# Side-chain swaps in an antibody Fv against an anti-sigma factor antagonist

The target is an anti-sigma factor antagonist from Desulfovibrionaceae: MALNQIDEGGVVILAVDGNLDGEGTQALEEKVLSLLENGTTKLLFDFSGLDYINSSGLRVLVLAYQRLKKNSGLVAICGVKDYIQEVFEVSGYDKIFPLYSSRADALGGL

The starting Fv: VH: QVELVQSGAEVKKPGESLKISCKGSGYIFDDHTIGWVRQAPGKGLEWMGIIFHLIDEIRYSPSFQGQVTISADKSISTAYLQWSSLKASDTAMYYCATGGIGFINLAYWGQGTLVTVSS VL: DIALTQPASVSGSPGQSITISCTGTSSDIRFLGFVSWYQQHPGKAPKLMIYDVSEKPSGVSNRFSGSKSGNTASLTISGLQAEDEADYYCSSVDLKKKIIVFGGGTKLTVL

Modelled complex:
């Protein structure tokens, strides 16, 4: 799992490549918590390189949603592949998170 | 901590209606799901359906679609499972369970409500 | 349609290791990435022992482990103890129907 941060116009973008499971999920959670403690109010998960997510990875997304919702912030997701989309639909996450086809579309909506 | 407390055991006759409850605490009820699981005497677990409070969505297993009604009252953090006309084959233990906002794993379970339907 | 097949019963002696299988009938083996295992003692609610194939909730003994290979998931209990005698259910997700499916359950007897 590779994790890259990009800052664009007041939005923090976390680009995730590979799998969100095990220690990769822990790294993402620590990054999200750090960003929230440092006052991030707009967070975009770019999942265009994400191949797999498990329940631990989904929990990190819920954490980000709950914390940002509490502080009147925004969270969105972009670039979700077919399998990940199916997982989101099973979990109801497709109706909780704004999902965009691309980073550009997501930045336009945030 | 997350707790799910179910209503007490019921003894009913065929044709009677019934509504059993599952009260949640220790979390934000409106953000969580509640699923229902049936276990007939001496049999395995059967997933019946789920209510997603956050998106106001109810899903049923095909086997239970049209057979029961799942509902909730968010103001008292309570989910319900309801029959309009009980059958003897509805005799079972009924559990409510949750895994949080998603429903993929059921980490927290109620104590169960035994429903007995006999003439 | 996804179905999960488990053996009806398994037995072992104290101190042995045993494995309970959970085999999917769907060609879409990706659903096995969400296999959970539940332990149920008589008269009690099920307890989540394993989720996401191999992950353990806090407080679950190291003697329990999960794995998968092909379209079969496995629960392994090492150092078998009398308290492990229970029914064990696997579950997973039908991604197309958006529902949970349980296996038929396995009765573990400790002799």
């Amino acid at each position: 799992m590779a994790l890259n941060q990009i800052d664009e116009g007041g939005v923090v973008i976390l680009a995730v490549d590979g799998n969100l499971d095990g220690e990769g999920t822990q790294a993402l959670e620590e990054k999200v918590l750090s960003l929230l403690e440092n006052g991030t109010t707009k967070l975009l998960f770019d999942f265009s390189g994400l191949d797999y997510i498990n329940s631990s990875g989904l929990r990190v997304l819920v954490l980000a949603y709950q914390r940002l919702k509490k502080n009147s912030g925004l969270v969105a997701i972009c670039g979700v592949k077919d399998y990940i989309q199916e997982v989101f639909e099973v979990s109801g996450y497709d109706k909780i998170f704004p999902l965009y086809s691309s980073r550009a579309d997501a930045l336009g909506g945030l | 901590q997350v707790e799910l407390v179910q209503s007490g055991a019921e003894v009913k006759k065929p044709g009677e209606s019934l509504k059993i409850s599952c009260k949640g605490s220790g979390y934000i009820f409106d953000d969580h799901t509640i699923g229902w699981v049936r276990q007939a005497p001496g049999k395995g677990l059967e997933w019946m359906g789920i209510i997603f409070h956050l998106i106001d969505e109810i899903r049923y297993s095909p086997s239970f679609q049209g057979q029961v009604t799942i509902s909730a009252d968010k103001s008292i953090s309570t989910a319900y499972l309801q029959w309009s006309s009980l059958k003897a084959s509805d005799t079972a233990m009924y559990y409510c369970a949750t895994g949080g906002i998603g429903f993929i794993n059921l980490a927290y379970w109620g104590q169960g409500t035994l429903v007995t339907v006999s003439s | 349609d996804i179905a999960l097949t488990q053996p009806a019963s398994v037995s072992g002696s104290p101190g042995q290791s045993i494995t309970i299988s959970c085999t999917g009938t769907s060609s879409d083996i990706r659903f096995l990435g969400f296999v959970s295992w539940y332990q149920q003692h008589p008269g009690k609610a099920p307890k989540l022992m394993i989720y996401d194939v191999s992950e353990k909730p806090s407080g679950v003994s190291n003697r329990f482990s999960g794995s998968k290979s092909g379209n079969t998931a496995s629960l392994t209990i090492s150092g078998l103890q009398a308290e492990d005698e229970a029914d064990y259910y696997c579950s997973s997700v039908d991604l197309k129907k958006k529902i949970i499916v349980f296996g038929g359950g396995t009765k573990l007897t400790v002799l």

Numbering is sequential along each chain. Antibody residues carry VH or VL, and unprefixed residues belong to the target. All structures and binding outcomes here come from computation rather than experiment.

The site joins a loop, Y52 to N54, with neighboring helices. VL meets that loop, S55 and a hydrophobic patch of Y83, V87 and V90. VH shares V90 and reaches V62, K95 and I96. Each mutant is built from, and compared with, the incumbent, the best design so far.

## VH I101L and VL D94V

This mutant's predicted affinity is about the same, so the starting design stays. Leucine at VH 101 keeps the contact with V62 but gives up Y93. VL 94 makes no lasting contact as either residue.

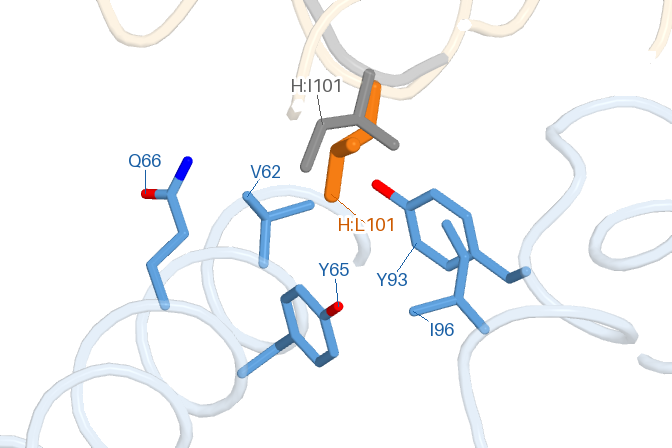
VH I101L near V62 and Y93, with the old side chain gray, the new one orange and target residues blue. Dashes in these pictures mark polar contacts in a single prediction; the description keeps to bonds found in a majority of the models.

## VH I55W and VL F34L

Against the incumbent, this pair's modelled binding is worse, and it is dropped. The tryptophan adds G92 and I96 to an existing K95 contact, but leucine at VL 34 loses the ring's packing against N54 and V87, a plausible source of the decline.

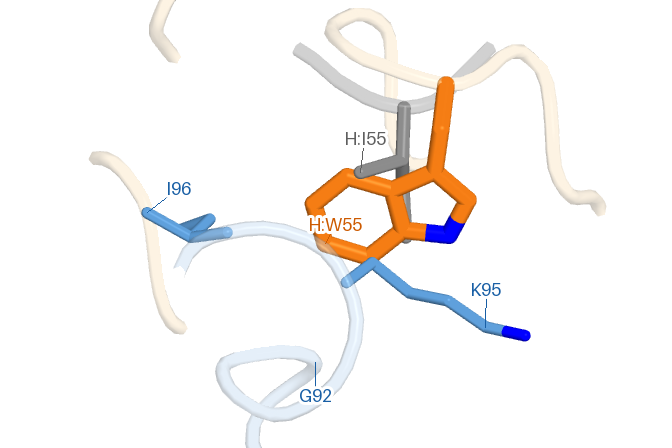
VH I55W beside G92, K95 and I96.

## VH D31E, VH G102S, VL G33N and VL F34Y

These swaps are expected to improve binding, and the mutant becomes the incumbent. VL Y34 keeps V87, trades N54 for Y52 and hydrogen-bonds to the I53 backbone, presumably through its added hydroxyl. VL N33 replaces glycine's backbone bond to Y52 with packing there and a hydrogen bond to Y83.

VH E31 exchanges a salt bridge with K69 for a hydrogen bond to Q66, while VH S102 only grazes S55. No single swap can be credited.

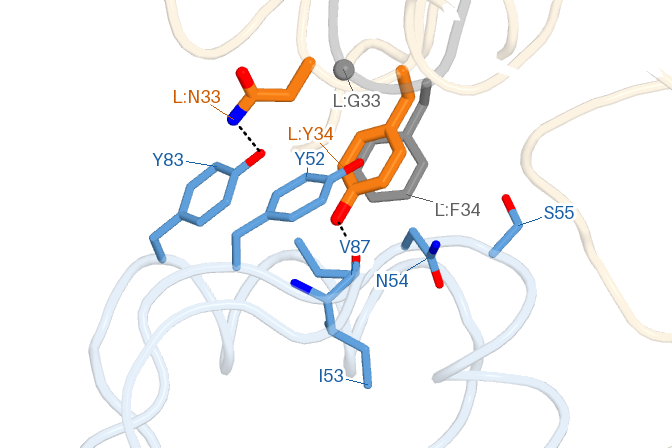
VL F34Y and VL G33N among Y52, I53, Y83 and V87.

## VH E31Y, VH E57W, VH I104N and VL L95F

Predicted affinity is diminished, and the incumbent stands. VH Y31 lies against V62, Y65 and Q66, and VH W57 against S91, G92 and K95, but the Q66 hydrogen bond and K95 salt bridge disappear. VL F95 loses Y83, and VH N104 loses faint contacts with S55 and L58. Added aromatic surface apparently fails to repay these losses.

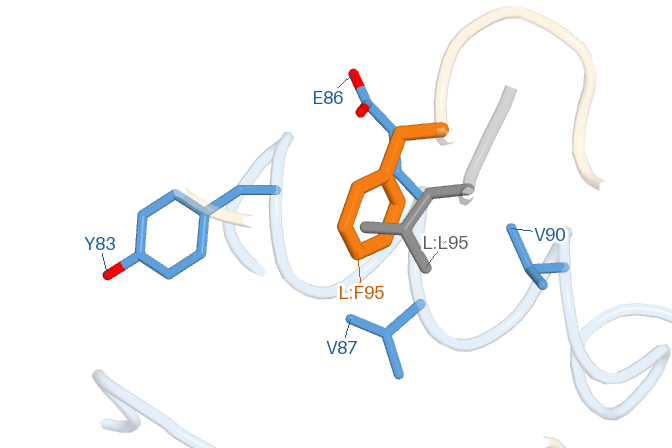
VL L95F with Y83, E86, V87 and V90.

## VH I104F, VL R30K, VL Y34R and VL K96G

This mutant's computed affinity falls sharply, and it is discarded. VL R34 retains the I53 bond and V87 but loses Y52. VL K30 still meets Y83, and VL G96 gives up only a marginal touch on E86. VH F104 gains packing on L58, V87 and V90, while neighboring VH N105 loses its bond to S55. The missing ring at VL 34 or the bulk at VH 104 could be responsible.

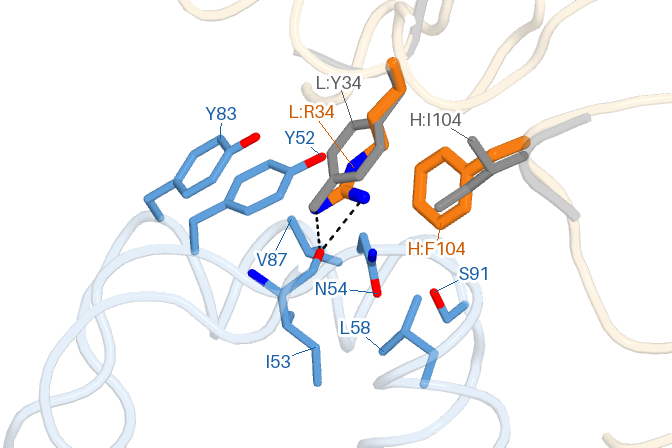
VL Y34R and VH I104F near Y52, I53, L58 and V87.

## VH F52H, VH L54H, VH R59M and VL R30L

Modelled binding is judged far worse than the incumbent's, so none is kept. Methionine at VH 59 cannot reproduce arginine's hydrogen bonds to the E89 and V90 backbone, a likely cost. VH H52 also loosens the contact with S91, whereas VH H54 and VL L30 preserve those with I96 and Y83, respectively.

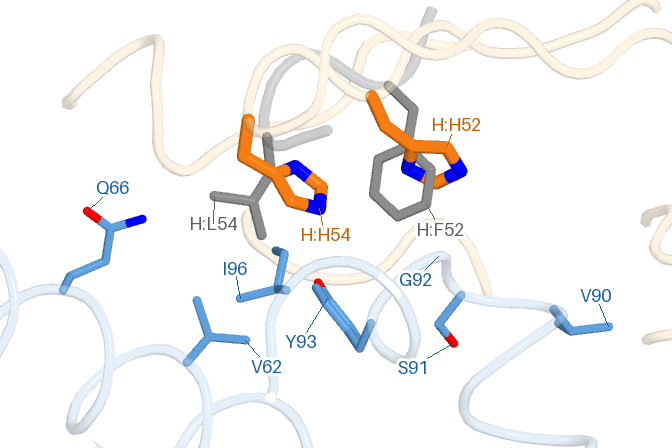
VH L54H and VH F52H near V90, S91 and I96.

## VH G99A and VL N33L

These swaps are expected to leave binding much as it is, and the incumbent remains. VL L33 rests on Y52 without asparagine's hydrogen bond to Y83, suggesting that the bond is dispensable. VH 99 has no stable contact before or after.

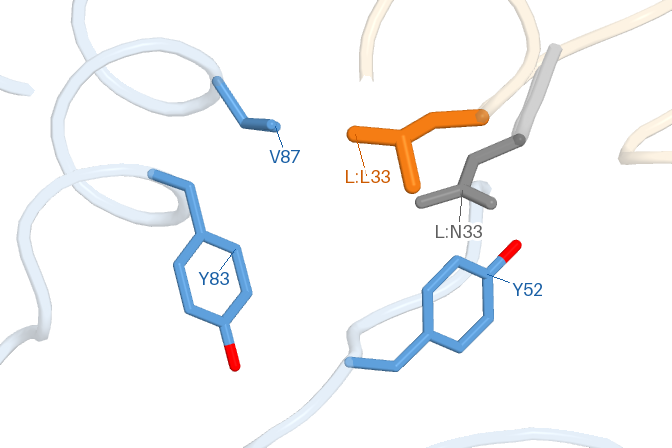
VL N33L beside Y52, Y83 and V87.

## VH I101L and VH I104L

Predicted affinity is improved, making this mutant the incumbent. Both swaps keep the side chain hydrophobic and move its branch outward. VH L101 still meets V62, and VH L104 adds V90 to glancing contacts with S55 and L58. Elsewhere, VL D52 gains packing on N54, while VH N105 loses its S55 bond and VL V93 eases off V90. These small shifts do not explain the gain.

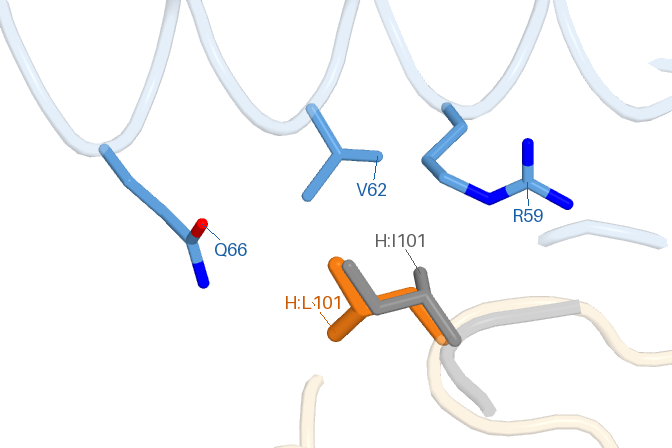
VH I101L near the target's R59, V62 and Q66.

## VH R59K, VH N105Q, VL R30K and VL D52I

This mutant's predicted affinity drops steeply, and it is rejected. No reliable bound arrangement emerges, so only the old contacts offer clues. VL D52 hydrogen-bonds to both the side chain and backbone of S55, which an isoleucine side chain cannot do. Lysine at VH 59 may also miss arginine's bond to the V90 backbone.

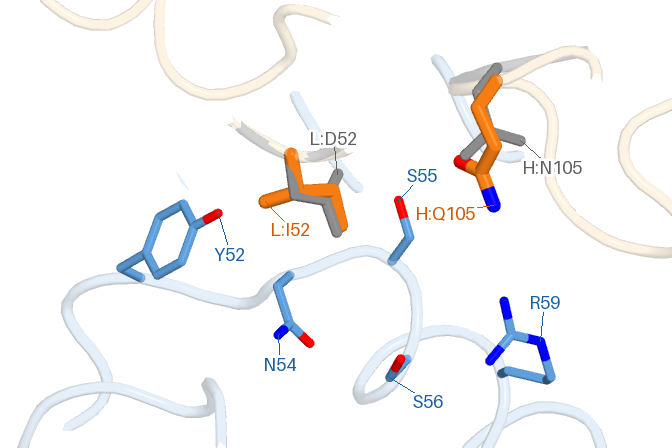
VL D52I and VH N105Q, laid onto the incumbent's pose, near N54, S55 and S56.

## VH I55V, VH E57L, VL D94V and VL I100Y

Modelled binding is judged roughly equivalent, and the incumbent stays. VH L57 forfeits the salt bridge with K95, which therefore seems inessential. VH V55 keeps K95 and exchanges G92 for I96. Neither VL position engages the target.

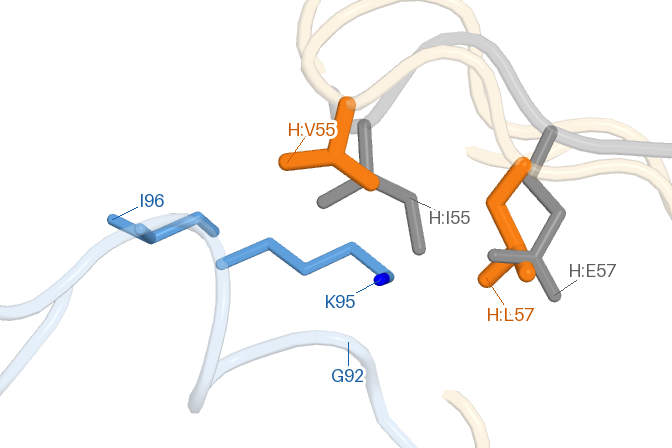
VH I55V and VH E57L with G92, K95 and I96.

## VL Y34F and VL L95F

This pair is expected to weaken binding and is set aside. Without its hydroxyl, VL 34 loses the I53 backbone bond and shifts from Y52 to N54. VL F95 keeps leucine's partners, although VL K98 loses E89. The missing bond is a reasonable explanation, but VL L95F also appears in an earlier losing mutant and may contribute.

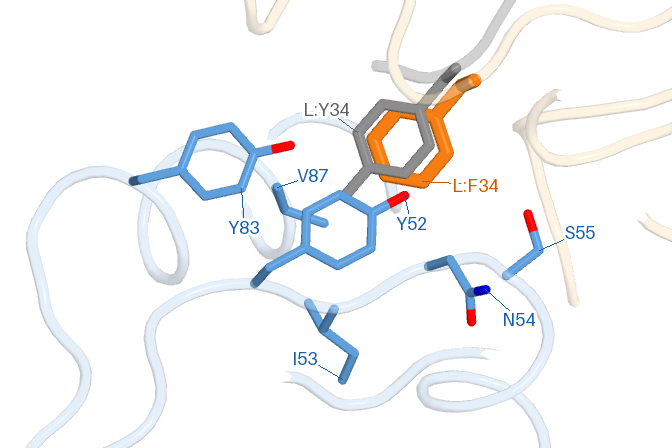
VL Y34F beside Y52, I53, N54 and V87.

## VH L54N, VH E57V, VH L104D and VL K98A

Computed affinity is greatly diminished, and the incumbent holds. The complex cannot be modelled with confidence. The swaps remove side chains that meet I96, K95, E89 and V90, and put a charge at VH 104, previously near L58 and V90. Burying a carboxylate among such nonpolar groups would probably be costly.

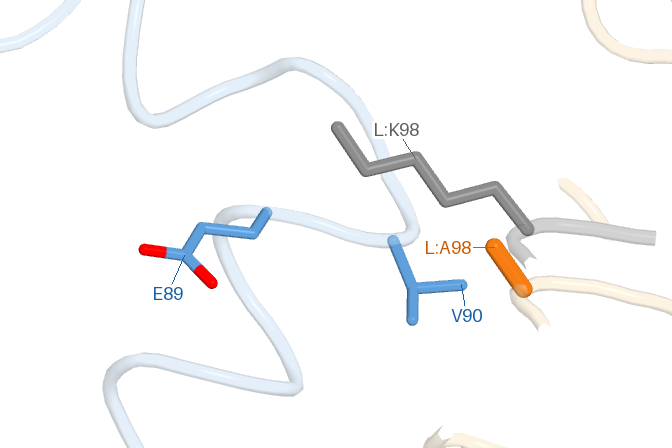
VL K98A with E89 and V90.

## VH L106Y and VL I100Y

This mutant's predicted affinity is essentially maintained, and neither swap is adopted. Neither position makes a persistent target contact, with or without tyrosine.

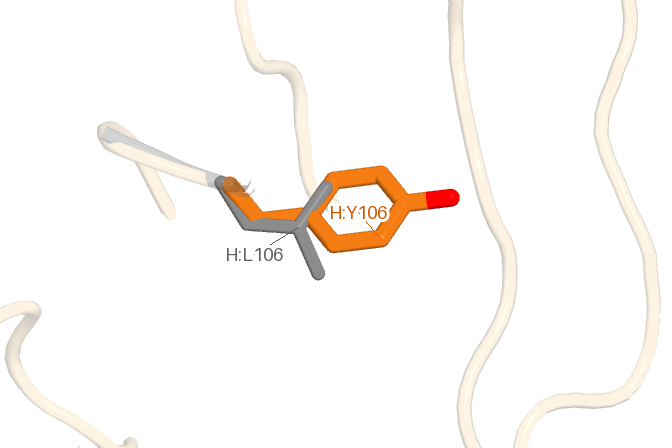
VH L106Y, with no target residue close enough to draw.

## VH F103P and VL N33D

Modelled binding is judged comparable to that of the incumbent, which remains. VL D33, similar in shape to asparagine, keeps both the Y52 packing and the Y83 bond. VH P103 retains V90 and adds S91, so an aromatic ring seems unnecessary there.

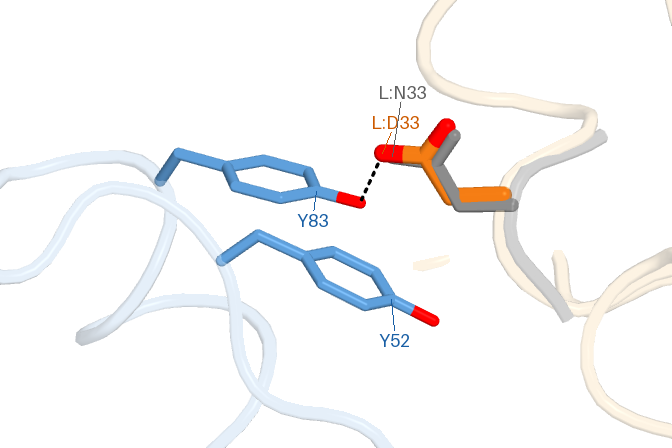
VL N33D beside Y52 and Y83.

## VL N33M and VL V93R

These swaps are expected to weaken binding and are not carried forward. VL M33 lies against Y52 and Y83 without the hydrogen bond, a loss tolerated earlier with leucine. VL R93, like valine, only brushes V90, but nearby VL L95 loses V87. A long, charged side chain may be disturbing this hydrophobic patch.

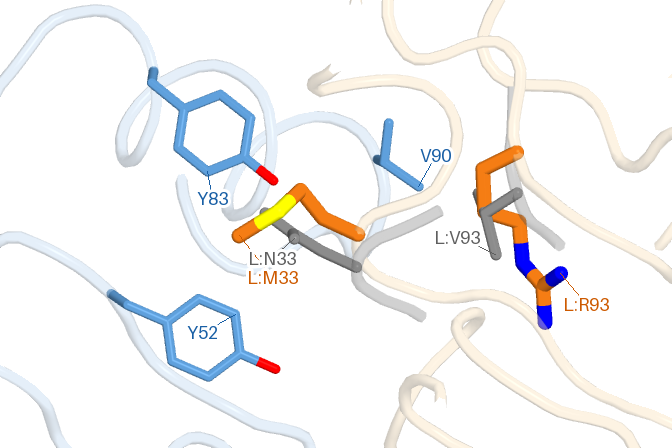
VL N33M and VL V93R near Y52, Y83 and V90.

## VH E31L, VH I55E, VH L101V and VL Y34V

Predicted affinity is severely diminished, leaving the incumbent in place. VL V34 loses all of tyrosine's contacts, plausibly because it is too short. VH L31 trades the Q66 bond for packing on Y65 and Q66, and VH E55 keeps K95 but loses G92. VH V101 adds contact with the target's R59 and a backbone bond to Y93, without rescuing the mutant.

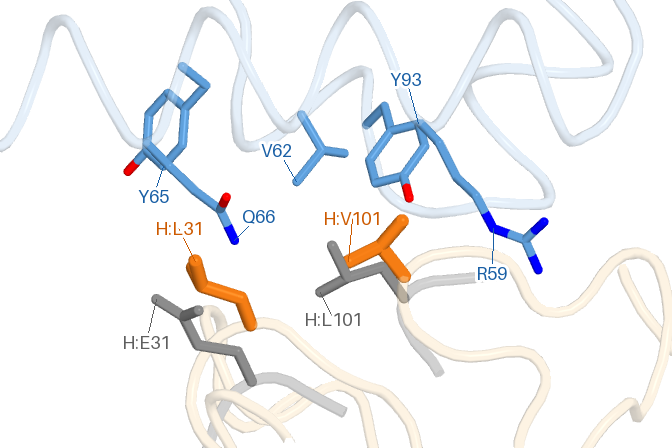
VH L101V and VH E31L near the target's R59, V62, Y65, Q66 and Y93.

## The resulting design and what the target wants

The best design overall carries VH D31E, VH I101L, VH G102S, VH I104L, VL G33N and VL F34Y: VH: QVELVQSGAEVKKPGESLKISCKGSGYIFDEHTIGWVRQAPGKGLEWMGIIFHLIDEIRYSPSFQGQVTISADKSISTAYLQWSSLKASDTAMYYCATGGLSFLNLAYWGQGTLVTVSS VL: DIALTQPASVSGSPGQSITISCTGTSSDIRFLNYVSWYQQHPGKAPKLMIYDVSEKPSGVSNRFSGSKSGNTASLTISGLQAEDEADYYCSSVDLKKKIIVFGGGTKLTVL

It is predicted to bind better than the starting Fv, and its interface is modelled with confidence.

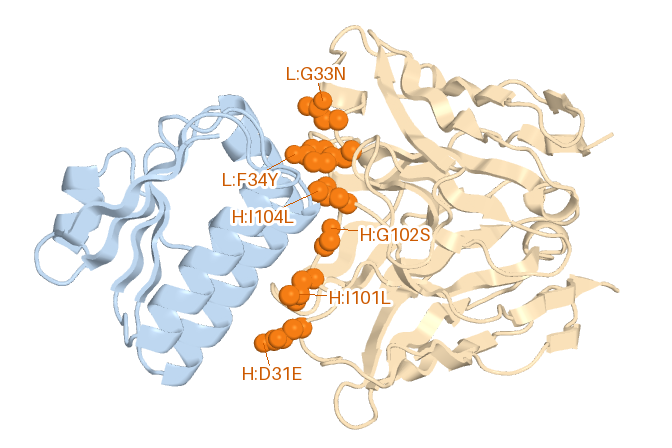
The whole final complex, with the target pale blue, the binder pale orange and side chains that differ from the start as orange spheres.

Because every mutant combines swaps, preferences at single positions are inferences. The predictions favor tyrosine at VL 34, whose ring covers Y52 and V87 while it bonds to the I53 backbone. They also favor keeping the hydrogen bonds from aspartate at VL 52 to S55, arginine at VH 59 to the V90 backbone, and glutamate at VH 31 to Q66.

Around these polar contacts, they favor medium-sized hydrophobic side chains: leucine at VL 95 against Y83, V87 and V90, at VH 54 against I96, at VH 101 against V62, and at VH 104 near L58. VL 33, VH 57 and VH 103 tolerate some variety, and swaps away from the interface show no evident benefit.

The predictions argue against removing the ring at VL 34, placing charge at VH 104 or VL 93, and adding large aromatics merely to gain contact.